# Substitutions in a minibinder against an actinomycete single-stranded DNA-binding protein

Target, a single-stranded DNA-binding protein from Actinomycetes: MYDTQITLTGRVGGDVTLREIADGRAVATFRVACRPSRYRDGEWVNGATSWHTVKAWNRLARHAASSLHSGDPVVVHGRLVADVWERDGAPQTSFEVVASAVGHDLSQGTTSFTKAAPAESRDSASQVGGEAGEQAMRQGGQQGGEQGGQQAA

Starting design, an 83-residue minibinder: GMKRYTKRLSDDIEVKVVVTDELDLFVNIYQGDLSGFMFFDYNTRTLIIFTEEGDPEEIRELQEYVYENFLKPFIEEFIRENQ

Predicted complex (target, then binder):
């Protein structure tokens, strides 16, 4: 089976819904409004708005729910996935994007970055990646915490 | 840039409107734990009322109430102001 990868640019519509499911995973769901432009008769004209459902999981879900608000310009990259169910005995299909990356679209404005806290690990990652993360934090550590800093270009 | 408006329609109903640079309206509505979303496409003059599978009927009722008592006159004036 081959995955379909897709990249969207657009605006978040409505709230990001964050839920924890029974097995401890988190899922965030939100919509992205995409409005294409076309070159027509010597001018750029806007096309119709299409709406895409986006899902994110676990750390990305939590970061998206904390970062994205209705109207925000975003870039989303992920897999295009069919969601199939029945209604009144008939199959229904809709498509979703399962995001691997989400960010604010900086062509539309500025943002500030707060580094994620290290994930809790039962037995793995600390021996491999800790030094790089600590160096980055120490180089930025002239402020008391990165959460209060502005990221001015 | 984007403009934001907040309007309270009753003790427990709140409407937040984001006006984009494209003049579209992103409309979030809230009543207690209920929430809904509507979108006005300025270019096509189309209002989309978003529903989800399994939504309680109260969300549709809330969306209709907000449309009739706030969003419809808001859109009419918005169109006049931006023609």
């Amino acid at each position: 089976m081959y995955d379909t990868q897709i990249t969207l640019t657009g605006r978040v519509g409505g709230d990001v819904t964050l839920r924890e499911i029974a097995d401890g995973r988190a899922v965030a769901t939100f919509r992205v409004a995409c409005r294409p432009s076309r070159y027509r008769d010597g001018e750029w004209v806007n096309g119709a708005t299409s709406w895409h459902t986006v899902k994110a999981w676990n750390r990305l879900a939590r970061h998206a729910a904390s970062s994205l608000h209705s109207g925000d310009p975003v870039v989303v990259h992920g897999r295009l996935v069919a969601d199939v169910w029945e209604r009144d005995g008939a199959p229904q299909t809709s498509f979703e994007v399962v995001a691997s990356a989400v960010g604010h679209d900086l062509s539309q404005g500025t943002t500030s970055f707060t580094k994620a806290a290290p994930a809790e690990s039962r037995d793995s990652a600390s021996q491999v990646g800790g030094e790089a993360g600590e160096q980055a934090m120490r180089q930025g550590g002239q402020q008391g915490g990165e959460q209060g800093g502005q990221q001015a270009a | 840039g984007m403009k934001r408006y907040t309007k309270r329609l009753s003790d427990d109903i709140e409407v937040k409107v984001v006006v984009t640079d494209e003049l579209d309206l992103f409309v979030n509505i809230y009543q207690g734990d209920l929430s809904g979303f509507m979108f006005f496409d300025y270019n096509t003059r189309t209002l989309i009322i978003f529903t989800e599978e399994g939504d309680p009927e109260e969300i549709r009722e809330l969306q209709e109430y907000v449309y009739e008592n706030f969003l419809k006159p808001f859109i009419e004036e918005f169109i006049r102001e931006n023609q």

The site spanned strands and loops of the target. At its centre lay Gly13, Gly14 and Trp51, surrounded by polar target residues including Arg11, Asp15, Arg31, Arg35 and Asp72. The binder faced it with a β-sheet, placing Phe26, Phe37, Phe39 and Phe50 over the centre and polar side chains around the edge.

All structures and outcomes were computed rather than measured, with changes in binding reflecting how a structure prediction model rated each interface. Each mutant was built on the running best, initially the starting design. Residues below belong to the binder unless assigned to the target.

## 1. Positions 26 and 37

Phenylalanine 26 was changed to tryptophan and phenylalanine 37 to tyrosine. Both original rings had lain against target Gly13 and Trp51, with Phe26 also reaching target Arg11, Val12, Ala33 and Gly71. The mutant was a far poorer predicted binder. It could not be placed reliably on the target, possibly because larger, more polar rings did not fit so near the target backbone.

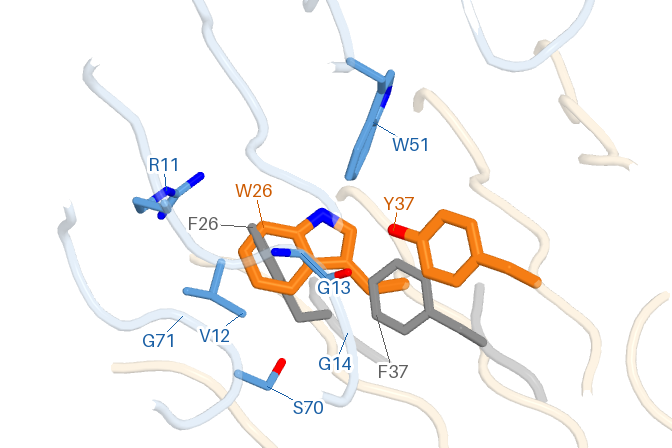
Phenylalanine 26 to tryptophan and phenylalanine 37 to tyrosine near target Gly13, Gly14 and Trp51, with old side chains gray, new ones orange and target residues blue. Throughout, dashed lines are the polar contacts of just the one model drawn; a bond that most other predictions lack is treated as absent in the text.

## 2. Positions 29, 48 and 52

This mutant combined isoleucine 29 to valine, isoleucine 48 to glutamate and glutamate 52 to glutamine. Ile29 had made no lasting contact, Ile48 had grazed target Trp51, and Glu52 had formed a salt bridge with target Arg31.

The result was a better predicted binder and became the running best. In a shifted pose, Glu48 hydrogen-bonded to target Trp51, while Gln52 met target Gly14 and bonded to the backbone of target Asp15. The Thr51 backbone also bonded to target Arg31, although Phe26 left target Ala33 and Trp51. The new hydrogen bonds probably helped, but no single substitution could be credited.

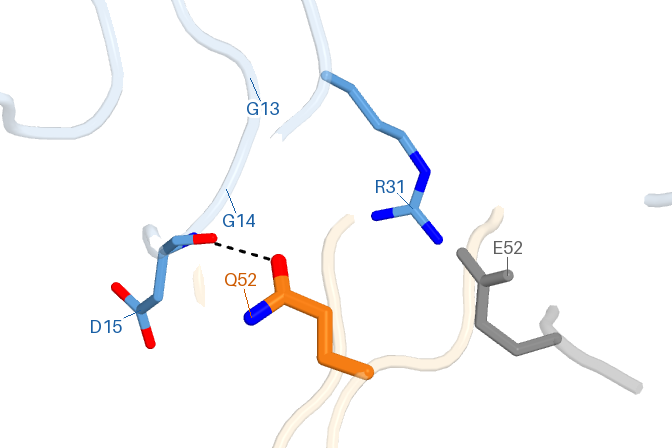
Glutamate 52 to glutamine near target Gly14, Asp15 and Arg31, with the old binder overlaid on the new pose.

## 3. Positions 28, 48 and 52

Asparagine 28 was changed to arginine, glutamate 48 to isoleucine and glutamine 52 to asparagine. Asn28 and Gln52 had hydrogen-bonded to target Asp15, and Glu48 to target Trp51. A much poorer predicted binder resulted. The pose moved, and although Arg28 paired with target Asp15, the hydrogen bonds from positions 48, 51 and 52 disappeared. Their loss plausibly outweighed the new salt bridge.

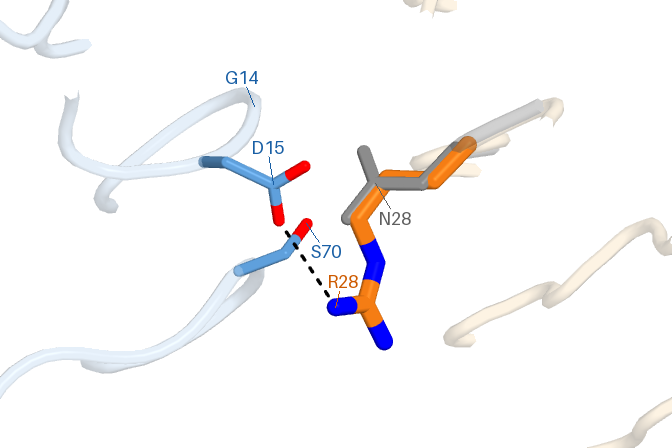
Asparagine 28 to arginine beside target Gly14, Asp15 and Ser70.

## 4. Positions 28 and 58

The substitutions were asparagine 28 to aspartate and glutamate 58 to lysine. Asn28 had bonded to target Asp15, whereas Glu58, in the first helix, had no steady partner on the target. Predicted binding was essentially unchanged, and the running best was retained. Asp28 hydrogen-bonded to target Ser70, perhaps offsetting repulsion from the nearby target Asp15.

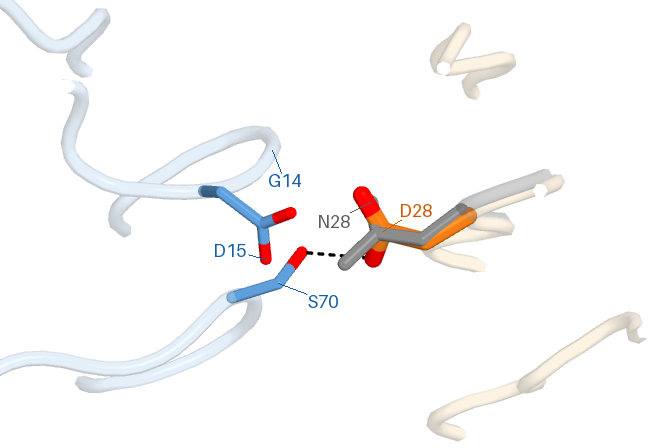
Asparagine 28 to aspartate beside target Gly14, Asp15 and Ser70.

## 5. Positions 7, 28 and 60

Asparagine 28 to aspartate recurred, now with lysine 7 to tyrosine and arginine 60 to lysine. Of the old residues, only Asn28 had consistently touched the target, at Asp15. This combination was a better predicted binder and was carried forward. Asp28 made the same contacts as in mutant 4, so the difference presumably lay in the accompanying substitutions, for reasons the contacts did not reveal.

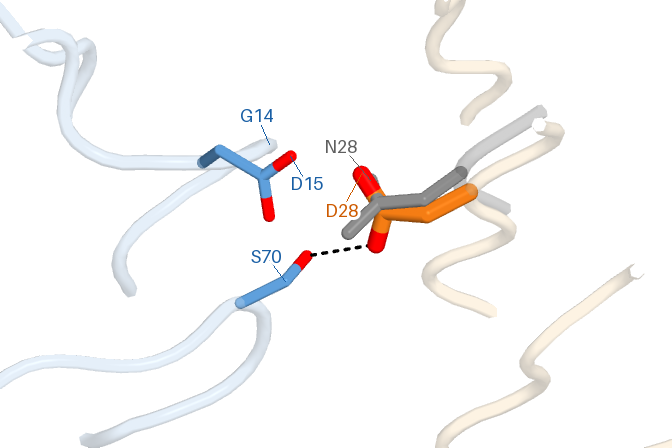
Asparagine 28 to aspartate, shown with target Gly14, Asp15 and Ser70.

## 6. Positions 35, 58 and 77

Serine 35 was changed to alanine in the fourth strand, with glutamate 58 to lysine and glutamate 77 to arginine in the helices. None had been in stable contact with the target. The mutant proved a far poorer predicted binder. The new residues also stayed off the interface, yet hydrogen bonds from Asp41 to target Thr49 and from Thr51 to target Arg31 were lost. The effect was presumably indirect.

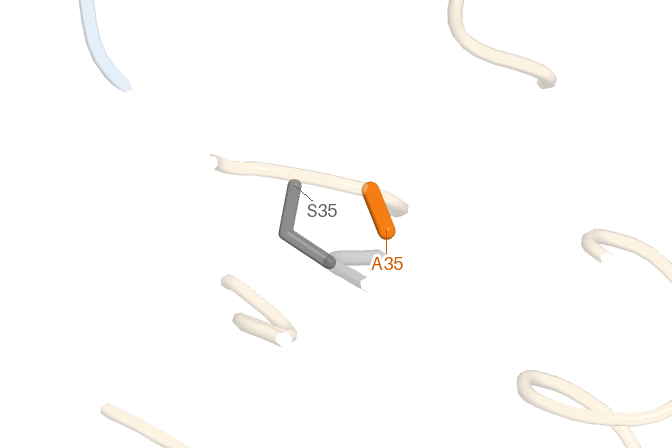
Serine 35 to alanine, with no target residue near enough to draw.

## 7. Positions 4, 37 and 41

This mutant carried arginine 4 to serine, phenylalanine 37 to leucine and aspartate 41 to tyrosine. Arg4 and Asp41 had formed salt bridges with target Asp72 and Arg35, respectively, and Phe37 had covered the central glycines. It was a much poorer predicted binder, with no dependable modelled placement. Removing charge pairs along with a central ring probably left too little to anchor the sheet.

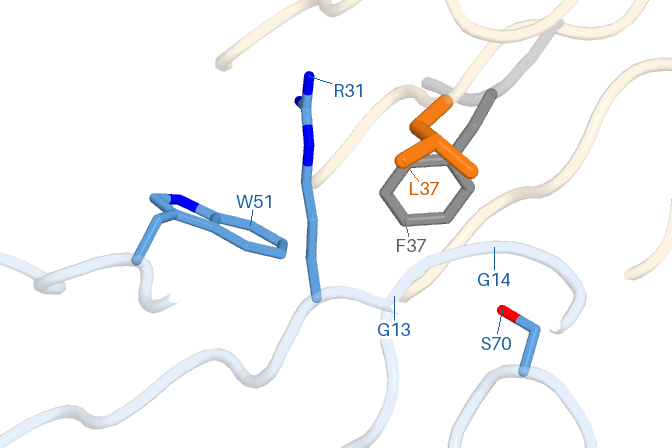
Phenylalanine 37 to leucine near target Gly13, Gly14 and Trp51.

## 8. Positions 20, 26 and 48

Threonine 20 was changed to aspartate, phenylalanine 26 to tyrosine and glutamate 48 to leucine. Thr20 had leaned on target Arg11, Phe26 had covered target Arg11 through Gly13, and Glu48 had bonded to target Trp51. Together the changes gave a far poorer predicted binder. Asp20 replaced Glu22 as the salt-bridge partner of target Arg11, Tyr26 lost target Gly13, and Leu48 touched target Trp51 without a hydrogen bond. Any of these could have contributed.

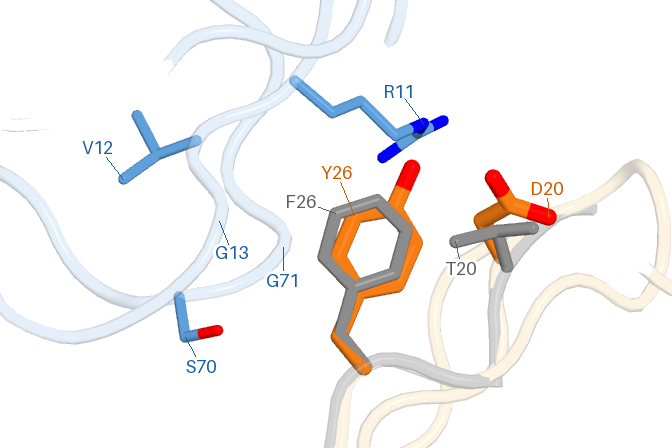
Phenylalanine 26 to tyrosine and threonine 20 to aspartate near target Arg11, Val12 and Gly13, with the old binder overlaid on the new pose.

## 9. Positions 26, 37 and 48

Phenylalanines 26 and 37, which had lain over the target's glycine patch, were changed to valine, and glutamate 48, the partner of target Trp51, to tyrosine. The predicted binder was much poorer. In an altered pose, Val26 kept only target Gly13, Val37 lost target Trp51, and Tyr48 rested on target Thr49 and Trp51. Valine seemed too small to span the surface the rings had covered.

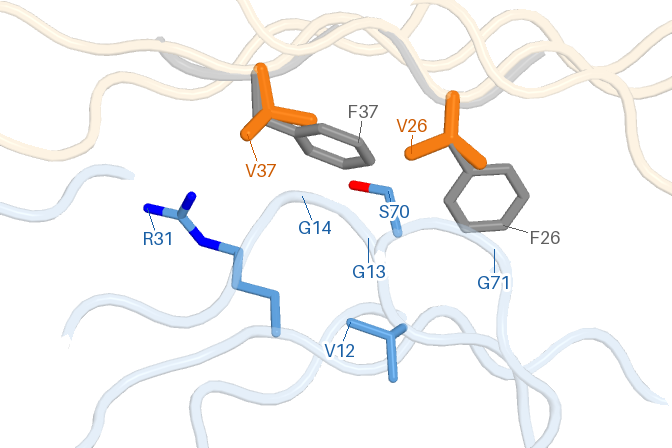
Phenylalanines 26 and 37 to valine near target Val12, Gly13 and Gly14, with the old binder overlaid on the new pose.

## 10. Positions 49 and 59

Isoleucine 49, in the fifth strand, was changed to lysine and isoleucine 59, in the first helix, to valine. Neither had engaged the target steadily. A better predicted binder emerged and took over as the running best. The new side chains made no lasting contact either, but Gln52 settled against target Asp15 and replaced Glu53 in bonding to target Thr17. A small adjustment of the fifth strand may have been responsible.

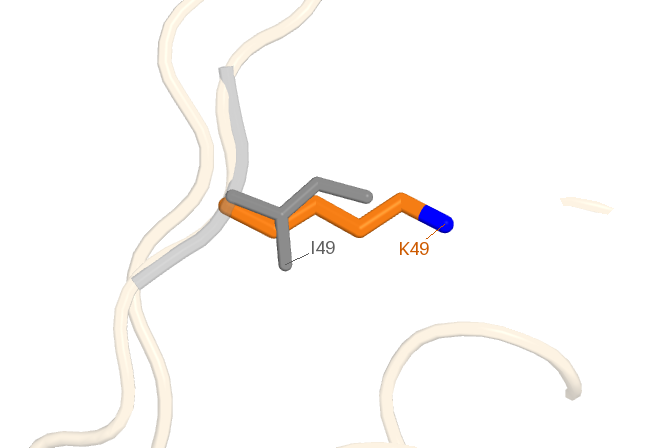
Isoleucine 49 to lysine, with the old binder overlaid on the new pose and no target residue near enough to draw.

## 11. Positions 8, 28 and 37

Arginine 8 and aspartate 28 were changed to proline, and phenylalanine 37 to valine. Arg8 had lacked a regular target contact, Asp28 had bonded to target Ser70, and Phe37 had spanned target Gly13, Gly14 and Trp51. This was a far poorer predicted binder. Pro28 touched target Ser70 without bonding, and Val37 again missed target Trp51. Proline lacks a backbone amide hydrogen, so it may also have disturbed the sheet.

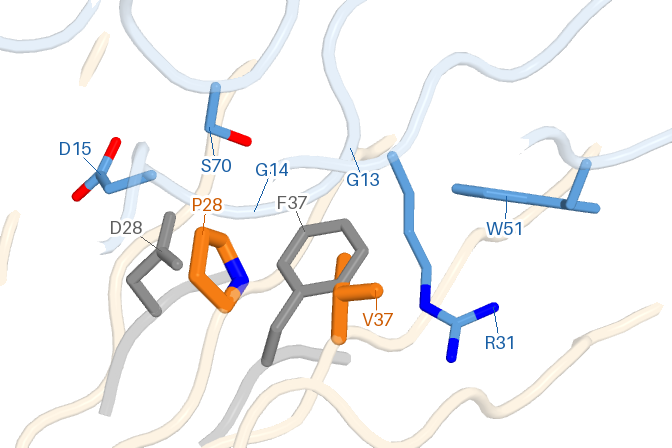
Phenylalanine 37 to valine and aspartate 28 to proline near target Gly14, Asp15, Trp51 and Ser70.

## 12. Positions 6, 26 and 37

Threonine 6 to glutamate accompanied phenylalanine 26 to tryptophan and phenylalanine 37 to histidine. Thr6 had sat outside the interface, while both rings had touched target Gly13. The mutant was a much poorer predicted binder and had no trustworthy pose. As in mutant 1, the central rings appeared sensitive to size or polarity.

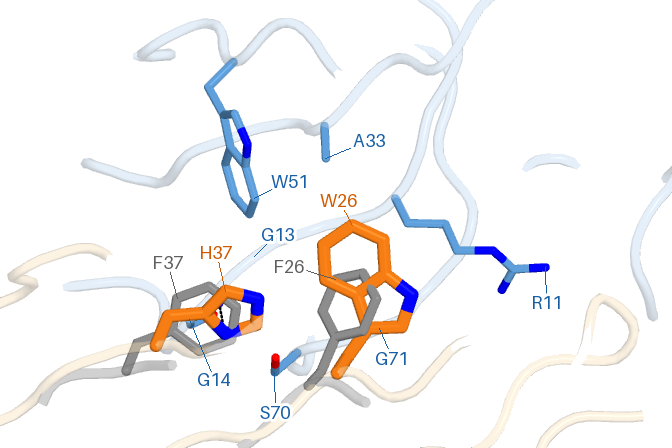
Phenylalanine 26 to tryptophan and phenylalanine 37 to histidine near target Arg11, Gly13, Gly14 and Trp51.

## 13. Positions 37, 48 and 53

The substitutions were phenylalanine 37 to arginine, glutamate 48 to alanine and glutamate 53 to arginine. Phe37 and Glu48 had contacted target Trp51, and Glu53 had paired with target Arg19. They produced a far poorer predicted binder whose position on the target was uncertain. The added positive charge was probably ill-suited to a surface bearing target Arg19 and Arg31.

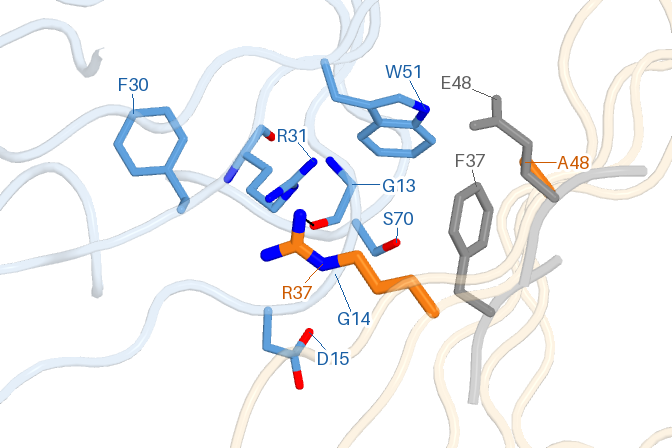
Phenylalanine 37 to arginine and glutamate 48 to alanine near target Gly14, Asp15, Arg31 and Trp51.

## 14. Positions 20, 37 and 77

Threonine 20 was changed to aspartate, phenylalanine 37 to histidine and glutamate 77 to arginine. Thr20 had touched target Arg11 and Phe37 the centre of the site, while Glu77 had no stable contact. The outcome was a much poorer predicted binder. His37 bonded to the backbone of target Gly14 but lost target Trp51, and Asp20 again took target Arg11 from Glu22. The new polar contacts apparently did not compensate.

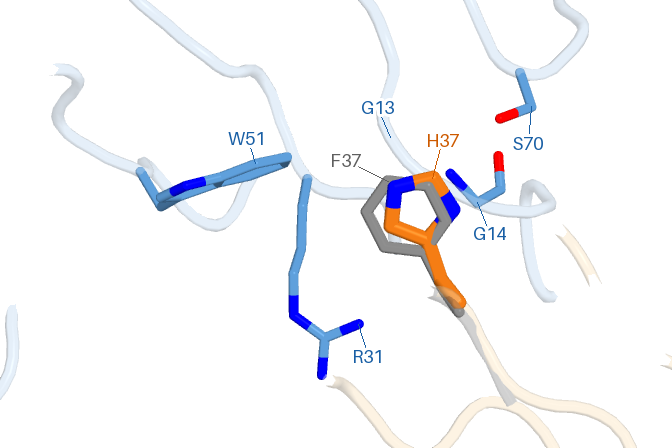
Phenylalanine 37 to histidine near target Gly13, Gly14 and Trp51.

## 15. Positions 2, 30 and 39

This mutant combined methionine 2 to leucine, tyrosine 30 to serine and phenylalanine 39 to threonine. Met2 had touched target Gly71, Tyr30 target Asp15, and Phe39 target Thr49 and Trp51. As a predicted binder it was far poorer. Leu2 only brushed the target, Ser30 lost contact, and Thr39 kept only target Trp51, suggesting that the shorter side chains left too much of the site uncovered.

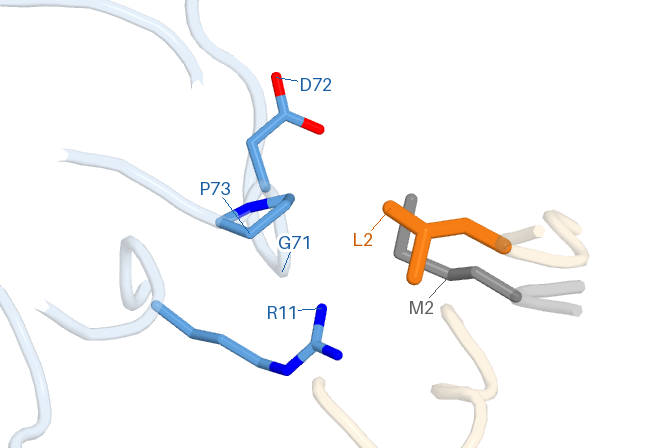
Methionine 2 to leucine near target Arg11, Gly71, Asp72 and Pro73.

## 16. Positions 20 and 52

Threonine 20 to aspartate was paired with glutamine 52 to glutamate. Thr20 had rested on target Arg11, and Gln52 had hydrogen-bonded to target Asp15, Thr17 and Arg31. The pair made a poorer predicted binder. Asp20 and Glu52 formed salt bridges with target Arg11 and Arg31, respectively, but Glu22 switched from target Arg11 to Arg35, and bonds to target Thr17 and Thr49 vanished. Disturbing that network may have cost more than the new pairs supplied.

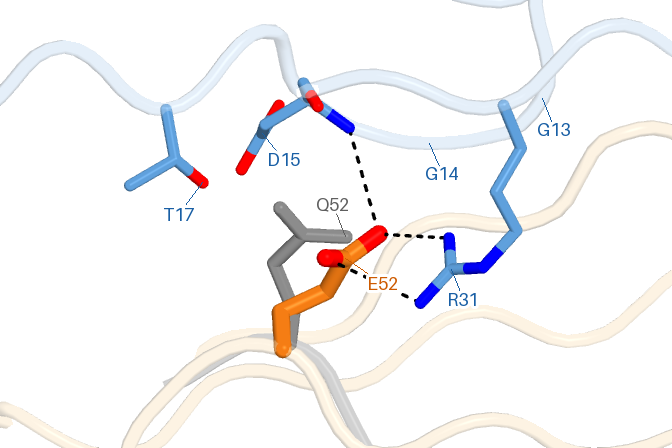
Glutamine 52 to glutamate near target Asp15, Thr17 and Arg31.

## 17. Positions 22, 37 and 52

Glutamate 22 was changed to aspartate, phenylalanine 37 to histidine and glutamine 52 to glutamate. Their target partners had included Arg11, Trp51 and Thr17, respectively. A far poorer predicted binder followed. Each of those contacts was lost, as Asp22 paired with target Arg35, His37 bonded to target Gly14, and Glu52 held only target Arg31. These exchanges probably shared responsibility.

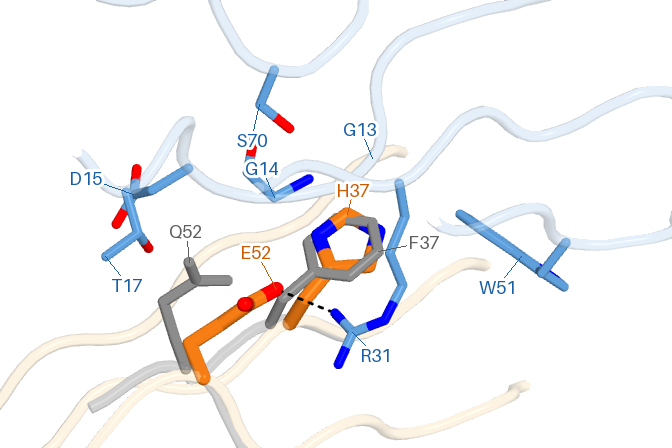
Phenylalanine 37 to histidine and glutamine 52 to glutamate near target Gly14, Thr17, Arg31 and Trp51.

## 18. Positions 20 and 48

Threonine 20, which had lain against target Arg11, was changed to valine, and glutamate 48, which had bonded to target Trp51, to serine. The mutant was a poorer predicted binder. Val20 still touched target Arg11, but Glu22 lost its salt bridge there and Gln52 its bond to target Thr17. Ser48 merely skimmed target Trp51, probably being too short to hydrogen-bond.

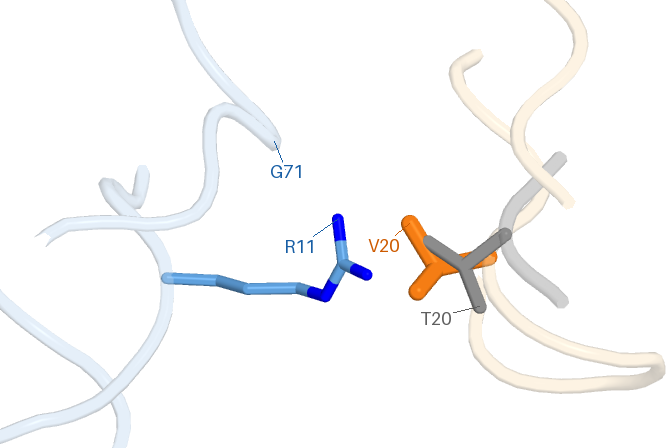
Threonine 20 to valine near target Arg11 and Gly71.

## The best design and what the predictions favored

Mutant 10 was the best overall, a far better predicted binder than the starting design, with a confidently modelled interface. It carried the substitutions of mutants 2, 5 and 10, giving Tyr7, Asp28, Val29, Glu48, Lys49, Gln52, Val59 and Lys60.

Final design: GMKRYTYRLSDDIEVKVVVTDELDLFVDVYQGDLSGFMFFDYNTRTLEKFTQEGDPEEVKELQEYVYENFLKPFIEEFIRENQ

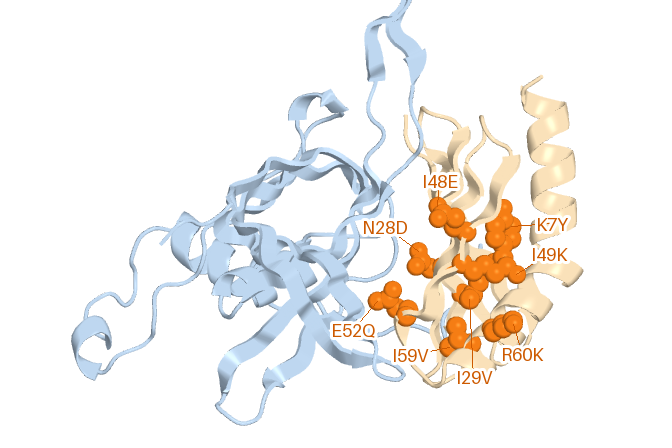
The final complex, with the target pale blue, the binder pale orange and side chains that differ from the start as orange spheres.

The predictions favored a sheet with phenylalanines at 26 and 37 over the target's glycines, where flat nonpolar rings can approach the backbone closely, and with Phe39 and Phe50 against target Trp51. Every mutant that replaced Phe26 or Phe37 fared far worse, although neither was changed alone.

Around this core, they favored polar side chains with sufficient reach: glutamate at 48 for target Trp51, glutamine at 52 for target Asp15, Thr17 and Arg31, and tyrosine at 30 for target Asp15. At the rim, Arg4 paired with target Asp72, Glu22 with target Arg11, Asp24 and Asp41 with target Arg35, and Glu53 with target Arg19. Substitutions outside the interface accompanied both gains and losses, so they could not be assumed harmless.

Within the combinations tried, the predictions disfavored resizing the central rings or making them polar, shortening contact residues, placing proline in strands and adding positive charge near the target's arginines. They also disfavored replacing Thr20, which always coincided with Glu22 losing target Arg11, and gaining a salt bridge at the expense of established hydrogen bonds.